# Reading Mutations in a Minibinder for a PadR Family Regulator

Target, a PadR family transcriptional regulator from unclassified Halobacteriales: MSHQRLDETADETAAALVETLRSHGAGEEDPAAVTAEILTETERSIEDADPLQIDHGLVTQSLEELLLMFVGLRTNDASGKGIMEDLDRFLGVQPSPGTVYPTLHDLDERGLLDVHELVQTKEYLIDDEGAAAQALREAARQHRAMGQLFQRALEDIGDQ

Starting minibinder, 63 residues: MAEEVIRLLDEFAKEYPENYREFKKLKFLFVLLLAELGPDSPKFQEAARAVLEFLRSFRERNQ

Predicted structure:
């Protein structure tokens, strides 16, 4: 199993932060470029990822955290349509609008997202950055724990 | 240093309302990095210094 080092993932986040600072106001770049870089590094760090494939059920179980990530990492407007495009583009899944939009509403009510209404659409922005980051950290911890549990069982069988 | 950067990002979002979204996005990235590396990481401290320099330069250009 690959050993994705925290430093390497943090290096991509740090590089994205610095590049965002340098290229601020540079114009019409891909609004999901930071997400794309994180996806690329994730695929590079996972052995046998060709490409990254995550089961739809797992995406649904972590939908809140995924929505926070996509909203927080976009450099421009994060409309519901844009967020659904990110799910498709990066994870290859298309949760129904009847699942995605109520989840965005719940996050807004809980103070994790803020909603700005425009003429024909709603735009989302992270409201409580600390709470959103903590939610992502907890999701990562839980999924890592499950993965390590399975990996340890495989190692014990192999040591037989 | 992390607390100072966060305070300044909040202050800049209020002082420069036309850049409100930009400072909120930067704050989110910064807080993510803090959560991943912790405040004592040399890489985090380097990023924090880069944000401080950016904010200083931004204020100079916009005063």
């Amino acid at each position: 199993m690959s050993h994705q080092r925290l430093d390497e993932t943090a290096d991509e986040t740090a590089a994205a932060l610095v590049e965002t600072l340098r290229s601020h106001g540079a114009g019409e770049e891909d609004p999901a470029a930071v997400t794309a870089e994180i996806l690329t590094e994730t695929e590079r760090s996972i052995e046998d990822a060709d490409p990254l494939q995550i089961d739809h059920g797992l995406v649904t179980q972590s939908l809140e955290e995924l929505l926070l990530m996509f909203v927080g990492l976009r450099t421009n407007d994060a409309s519901g349509k844009g967020i659904m495009e990110d799910l498709d583009r990066f994870l290859g899944v298309q949760p129904s609008p009847g699942t995605v939009y109520p989840t965005l509403h719940d996050l807004d009510e809980r103070g994790l997202l803020d909603v700005h209404e425009l003429v024909q659409t709603k735009e989302y922005l992270i409201d409580d950055e600390g709470a959103a980051a903590q939610a992502l950290r907890e999701a990562a911890r839980q999924h890592r724990a499950m993965g390590q549990l399975f990996q340890r069982a495989l190692e014990d069988i192999g040591d037989q | 240093m992390a607390e100072e950067v966060i305070r300044l990002l909040d202050e800049f979002a209020k002082e420069y309302p036309e850049n409100y979204r930009e400072f909120k996005k930067l704050k989110f990235l910064f807080v993510l990095l803090l959560a991943e590396l912790g405040p004592d990481s040399p890489k985090f401290q380097e990023a924090a210094r880069a944000v401080l320099e950016f904010l200083r330069s931004f204020r100079e250009r916009n005063q």

The binder's second helix lies across a site that combines hydrophobic target residues, including Leu17, Leu21, Leu125 and Ala133, with exposed loop backbone and acidic Glu129. All structures and binding effects here are computed estimates that no experiment has checked.

Each candidate is made from and compared with the current lead, initially the starting design.

## 1. Ala35Ile

Binder Ala35, on helix 2, only grazes target Arg137. Is Ala35Ile an upgrade?

Prediction: No, more of a sidegrade. Isoleucine reaches target Ala133, Gln134 and Arg137, but the added contact brings no clear benefit, and the mutation is not kept.

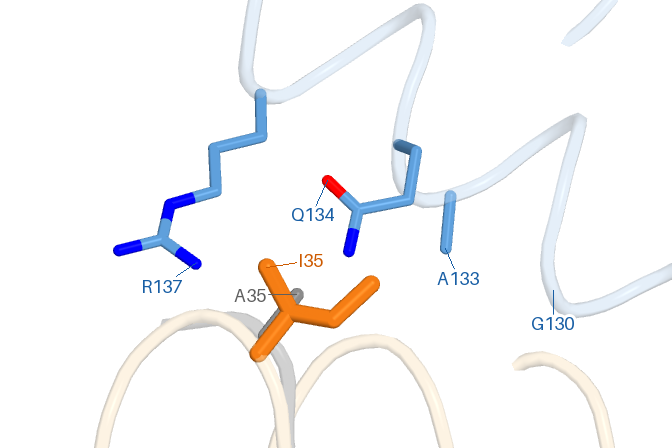
Ala35Ile near target Ala133, Gln134 and Arg137, with the old side chain gray, the new one orange and target residues blue. Here and below, any dashes link polar atoms that lie close in one sampled model; the description keeps to bonds found in a majority of the models.

## 2. Lys24Gln

Binder Lys24, on helix 2, rests against target Leu125, hydrogen-bonds to the Asp127 backbone and forms a salt bridge with Glu129. Can I order Lys24Gln without worrying about losing binding?

Prediction: No, binding is expected to drop sharply. The candidate has no reliable placement on the target. Glutamine is shorter and uncharged, so losing the salt bridge is a likely cause.

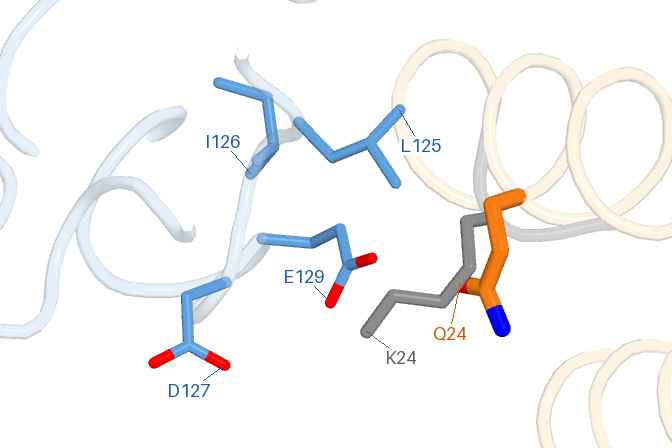
Lys24Gln beside target Leu125, Asp127 and Glu129.

## 3. Lys24Glu+Lys43Gln

Binder Lys24 pairs with target Glu129, and binder Lys43, on helix 3, with target Asp11. Is binding worse or better with Lys24Glu+Lys43Gln?

Prediction: Far worse, with no dependable modelled pose. Neither salt bridge can form, and the new glutamate probably repels target Glu129. The share due to Lys43Gln is unknown.

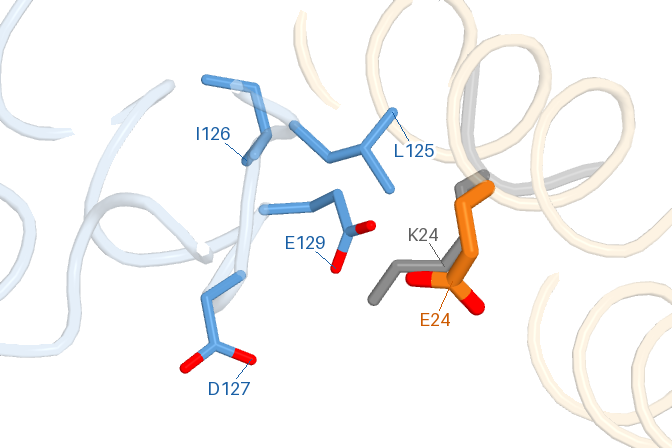
Lys24Glu beside target Leu125, Asp127 and Glu129.

## 4. Tyr20Met

Binder Tyr20, early in helix 2, leans on Leu125 in a target strand. Is Tyr20Met an upgrade?

Prediction: No, a downgrade. Methionine finds no lasting contact, and binder Lys25 also leaves target Leu125, although binder Leu32 gains target Leu136. Uncovering Leu125 with little compensation may explain the decline.

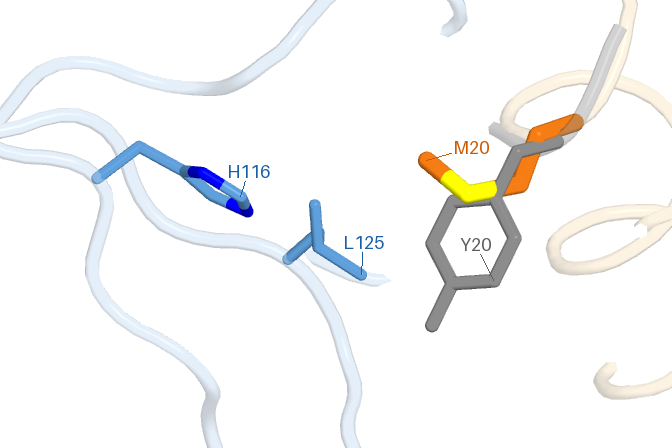
Tyr20Met near target His116 and Leu125.

## 5. Arg21Leu+Lys25Tyr+Lys27His+Phe28Thr

On helix 2, binder Arg21 bonds to target Asp77 and His116, and Lys25 to the backbone of target Val71 and Arg74. Binder Lys27 pairs with target Glu129, while Phe28 nestles among target Gly72, Ile126, Glu129 and Ala132. Can I order this combination without risking binding?

Prediction: No, computed binding falls steeply, and no convincing pose emerges. Removing three positive charges and a well-packed ring probably costs too much, though no single mutation can be blamed.

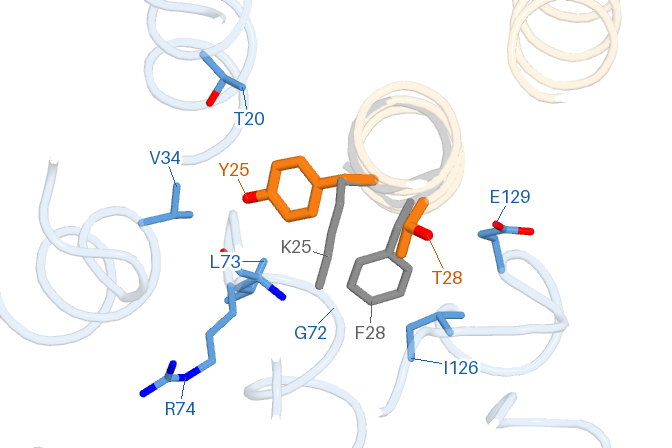
Lys25Tyr+Phe28Thr overlaid on the earlier design's pose, near target Gly72, Arg74, Ile126 and Glu129.

## 6. Glu22Thr

Binder Glu22, on helix 2, lies against target His24. Is binding worse or better with Glu22Thr?

Prediction: Worse, as modelled. Threonine still touches target His24, but binder Arg21 trades its salt bridge for contacts with target Asn76 and Leu125. Binder Lys24 loses target Leu125, and Lys25 its bond to target Val71. The short, β-branched side chain may disturb how this helical turn sits.

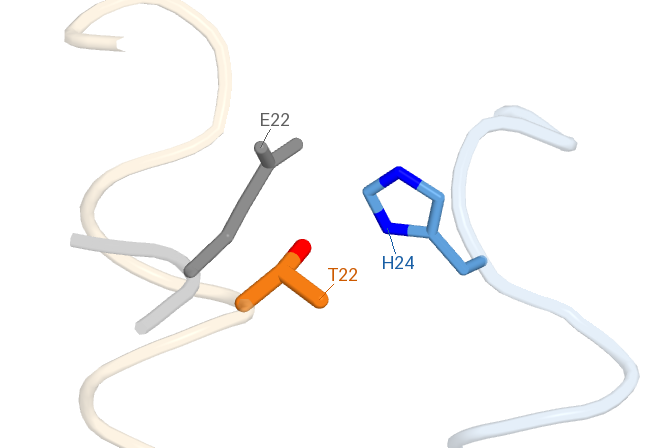
Glu22Thr beside target His24.

## 7. Glu22His+Lys27Asn+Phe28Asn+Leu32Val

Binder Glu22 meets target His24, Lys27 and Phe28 both meet target Glu129, and Leu32 covers target Ala133. Is this combination an upgrade?

Prediction: No, a large downgrade, with the binder's placement uncertain. Plausible contributors are the lost charge at binder position 27 and the reduced hydrophobic bulk at 28 and 32.

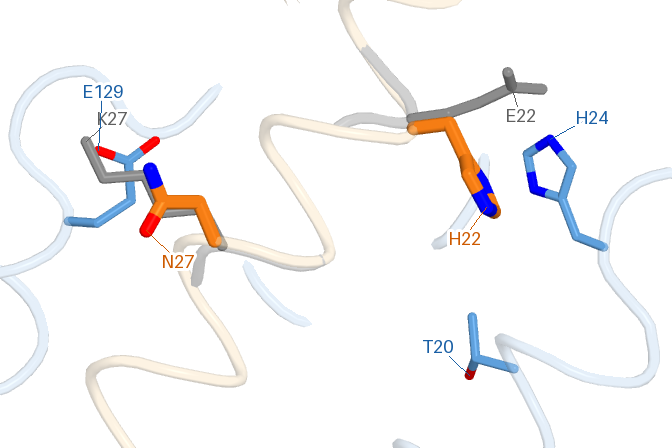
Glu22His+Lys27Asn overlaid on the earlier design's pose, near target Thr20, His24 and Glu129.

## 8. Val31Tyr

Binder Val31, on helix 2, touches target Glu129. Can I order Val31Tyr without worrying about losing binding?

Prediction: Yes, binding is expected to improve. Tyrosine spans target Glu129 and Gly130, and binder Ala35 settles against target Arg137. Glycine has no side chain, which probably leaves room for a broad ring against the target helix. This candidate becomes the current lead.

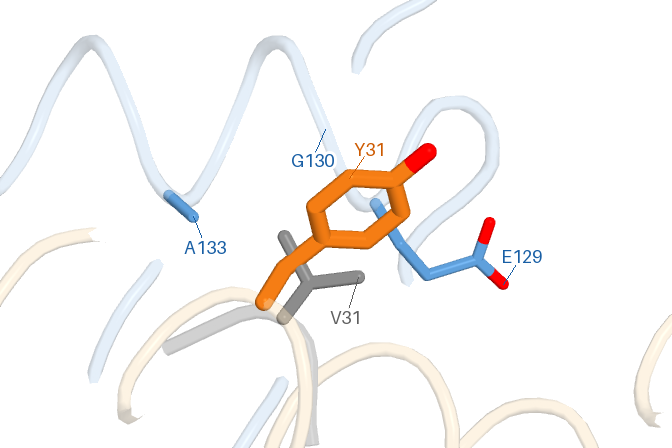
Val31Tyr beside target Glu129, Gly130 and Ala133.

## 9. Asn19Ser+Glu22Lys+Tyr31Gly+Glu36Ser

Binder Asn19, in a loop, brushes target His24, which binder Glu22 also contacts. Binder Tyr31 covers target Glu129 and Gly130, and Glu36 meets target Ala10. Is binding worse or better with these mutations?

Prediction: Far worse, and the modelled complex has no trustworthy arrangement. Glycine removes the ring and tends to destabilize helices, making it a reasonable suspect, but the other mutations may contribute.

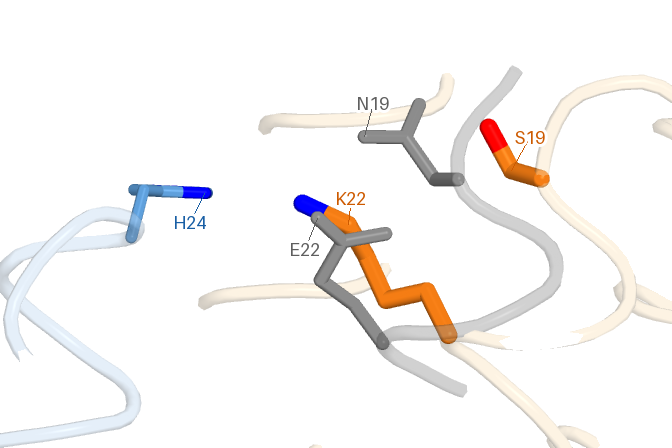
Asn19Ser+Glu22Lys near target His24.

## 10. Glu22Gln+Lys24His+Tyr31His+Glu36Tyr

Binder Glu22 and Glu36 touch target His24 and Ala10, respectively. Between them, binder Lys24 and Tyr31 converge on target Glu129. Is this combination an upgrade?

Prediction: No, a large downgrade. Binder His31 and Tyr36 keep their predecessors' contacts, while Gln22 only skims target Gly25. Binder His24 hydrogen-bonds to target Glu129 but lacks lysine's salt bridge, backbone bond and packing, plausibly the main loss. Binder Lys25 also leaves target Leu125.

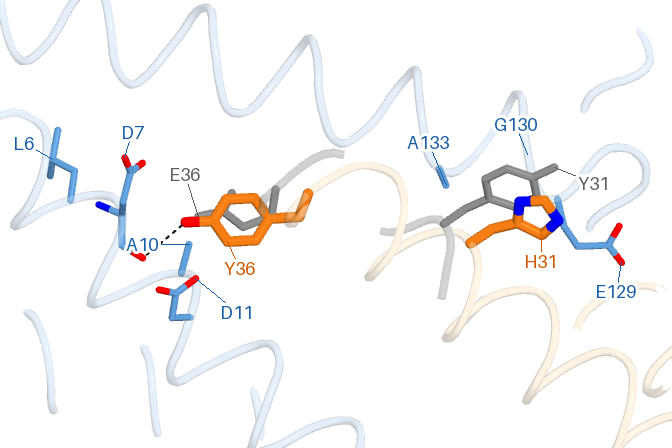
Tyr31His+Glu36Tyr with target Ala10, Glu129 and Gly130.

## 11. Lys24Leu+Leu26Ser+Leu33Val+Phe54Val

Binder Lys24 pairs with target Glu129. Binder Leu26 contacts target Leu17 and Leu21, Leu33 meets target Thr13 and Ala14, and Phe54, on helix 3, touches target Leu21. Can I order this set without risking binding?

Prediction: No, a severe loss is expected, and no pose is well defined. Removing the lysine's charge while shrinking three hydrophobic side chains probably undermines both sides of the interface.

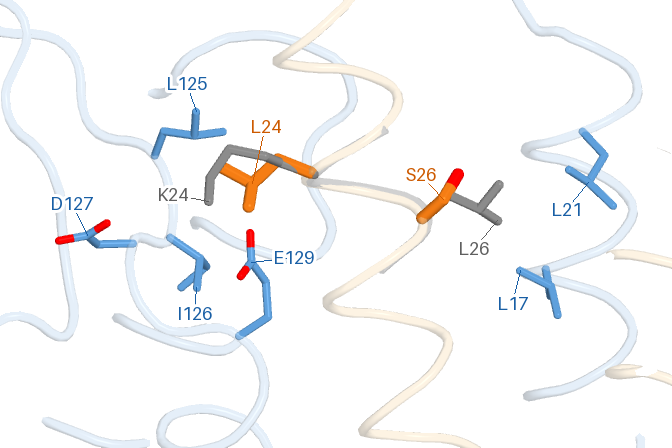
Lys24Leu+Leu26Ser overlaid on the earlier design's pose, near target Leu17, Leu21, Leu125 and Glu129.

## 12. Ser41Asn

Binder Ser41 sits in a loop without lasting target contact. Is binding worse or better with Ser41Asn?

Prediction: Neither; computed binding is about unchanged. Asparagine does not engage the target either, which likely explains the tolerance. The current lead stays.

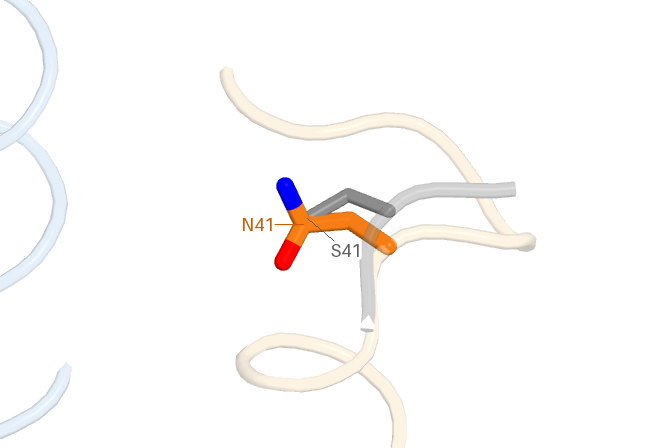
Ser41Asn, with no target residue close enough to draw.

## 13. Leu29Ile+Ala35Val

On helix 2, binder Leu29 rests on target Leu17, while Ala35 touches target Arg137 and bonds to it through its own backbone. Is Leu29Ile+Ala35Val an upgrade?

Prediction: Yes, an upgrade. Those contacts persist, while binder Ile29 adds target Thr20, Val35 adds target Ala133 and Gln134, and Glu22 gains target Leu21. Fuller packing against two target helices probably helps, though neither mutation is isolated. Both join the current lead.

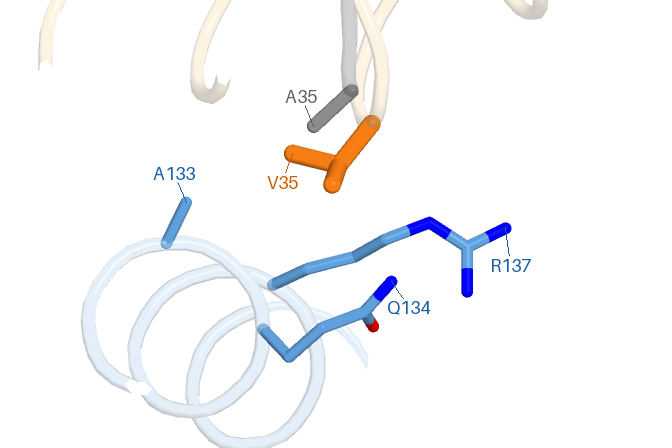
Ala35Val beside target Ala133, Gln134 and Arg137.

## 14. Glu22Gln

Binder Glu22 now lies against target Leu21 and His24. Can I order Glu22Gln without worrying about losing binding?

Prediction: Yes, binding is expected to hold steady. Glutamine exchanges that packing for a hydrogen bond to the target Leu21 backbone, and binder Phe54 loses target Val18. Negative charge seems dispensable here, but the current lead keeps glutamate.

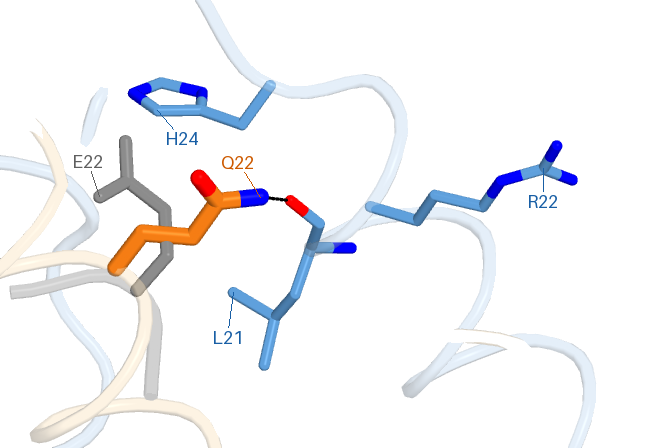
Glu22Gln near target Leu21, Arg22 and His24.

## 15. Ala2Glu+Tyr20Ile+Lys25Arg+Ser41Asn

Binder Ala2, on helix 1, and Ser41 have no persistent target contacts. Binder Tyr20 leans on target Leu125, and Lys25 bonds to the backbone of target Val71, Arg74 and Asn76. Is binding worse or better with these mutations?

Prediction: Better, as modelled, and the pose shifts. Binder Arg25 bonds to the target Leu73 backbone and lies along Leu73 and Thr75. Binder Ile20 makes only glancing contact, but Arg21 takes up target Leu125. Binder Arg21 and Lys24 also gain bonds to the backbone of target Tyr124 and Ile126, respectively.

This hold on the strand may outweigh some lost packing at target Thr13, Leu17 and Leu21. Binder Glu2 and Asn41 remain unengaged, yet credit cannot be assigned individually. All four mutations enter the current lead.

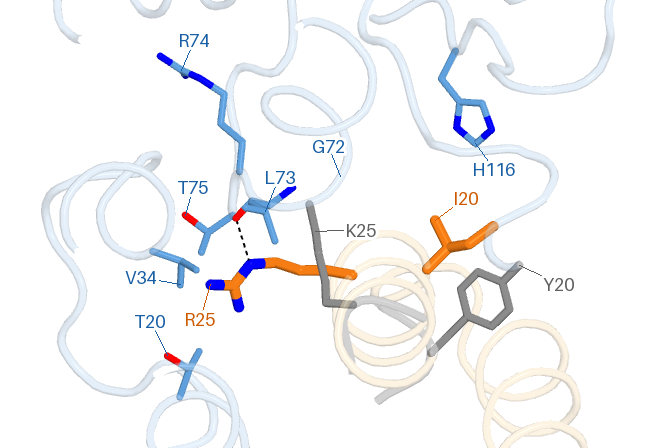
Tyr20Ile+Lys25Arg near target Leu73, Arg74, Thr75 and His116.

## 16. Phe28Tyr+Leu32Ala+Glu46Asp+Phe54Thr

Binder Phe28 fills a pocket that includes target Met69, Gly72, Leu73 and Ala132, and Leu32 covers target Ala133 and Leu136. On helix 3, binder Glu46 forms a salt bridge with target Arg22, and Phe54 touches target His24. Is this combination an upgrade?

Prediction: No, a large downgrade. In a shifted pose, binder Tyr28 bonds to the target Leu68 backbone but leaves Met69 and Leu73. Binder Ala32 scarcely reaches the target, Asp46 disengages, and Thr54 moves to target Val18. The new hydrogen bond probably cannot repay the lost packing and salt bridge.

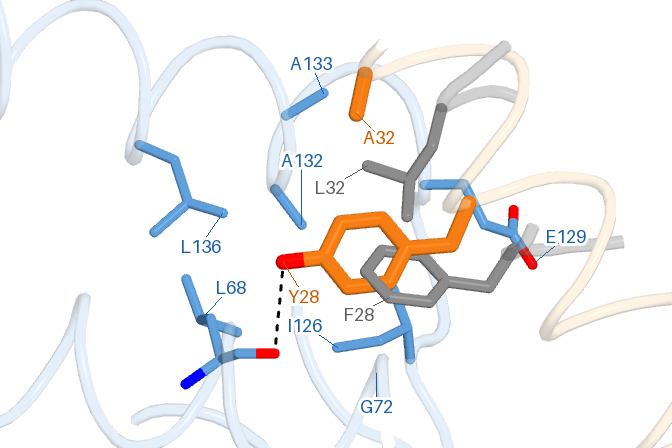
Phe28Tyr+Leu32Ala near target Leu68, Gly72, Ala133 and Leu136.

## The resulting design

Candidate 15 is best overall and is predicted to bind far better than the start. It carries Ala2Glu+Tyr20Ile+Lys25Arg+Leu29Ile+Val31Tyr+Ala35Val+Ser41Asn, and its interface is modelled with confidence.

Final sequence: MEEEVIRLLDEFAKEYPENIREFKRLKFIFYLLLVELGPDNPKFQEAARAVLEFLRSFRERNQ

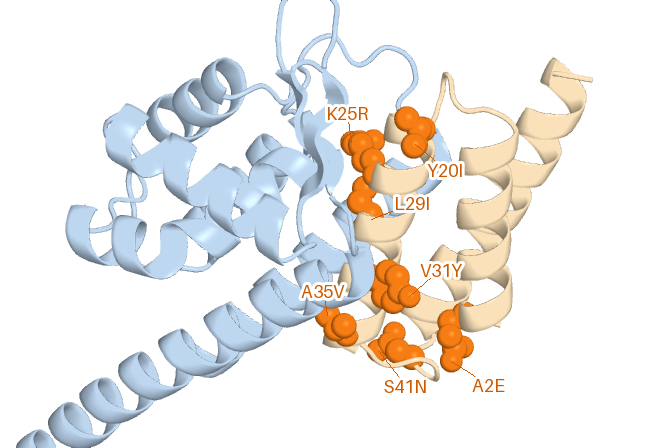
The whole final complex, with the target pale blue, the binder pale orange and side chains that differ from the start as orange spheres.

## What this target wants from a binder

The predictions favor a helix with long, positively charged side chains at one end. Binder Lys24 has the clearest support and, with Lys27, pairs with target Glu129. Binder Arg21 and Arg25 reach backbone in the target's strand and around its Leu73.

Farther along, they favor hydrophobic packing: binder Phe28 in the pocket by target Gly72, Leu26, Ile29 and Leu33 along the target helix bearing Leu17 and Leu21, and Leu32 and Val35 around target Ala133. Tyrosine at binder position 31, over target Gly130, is the only gain traced to a single mutation. From helix 3, binder Glu46 adds a salt bridge to target Arg22.

The predictions argue against removing the charge of binder Lys24, placing threonine at 22 or methionine at 20, and shrinking several hydrophobic interface residues together, although that last warning rests on combined mutations.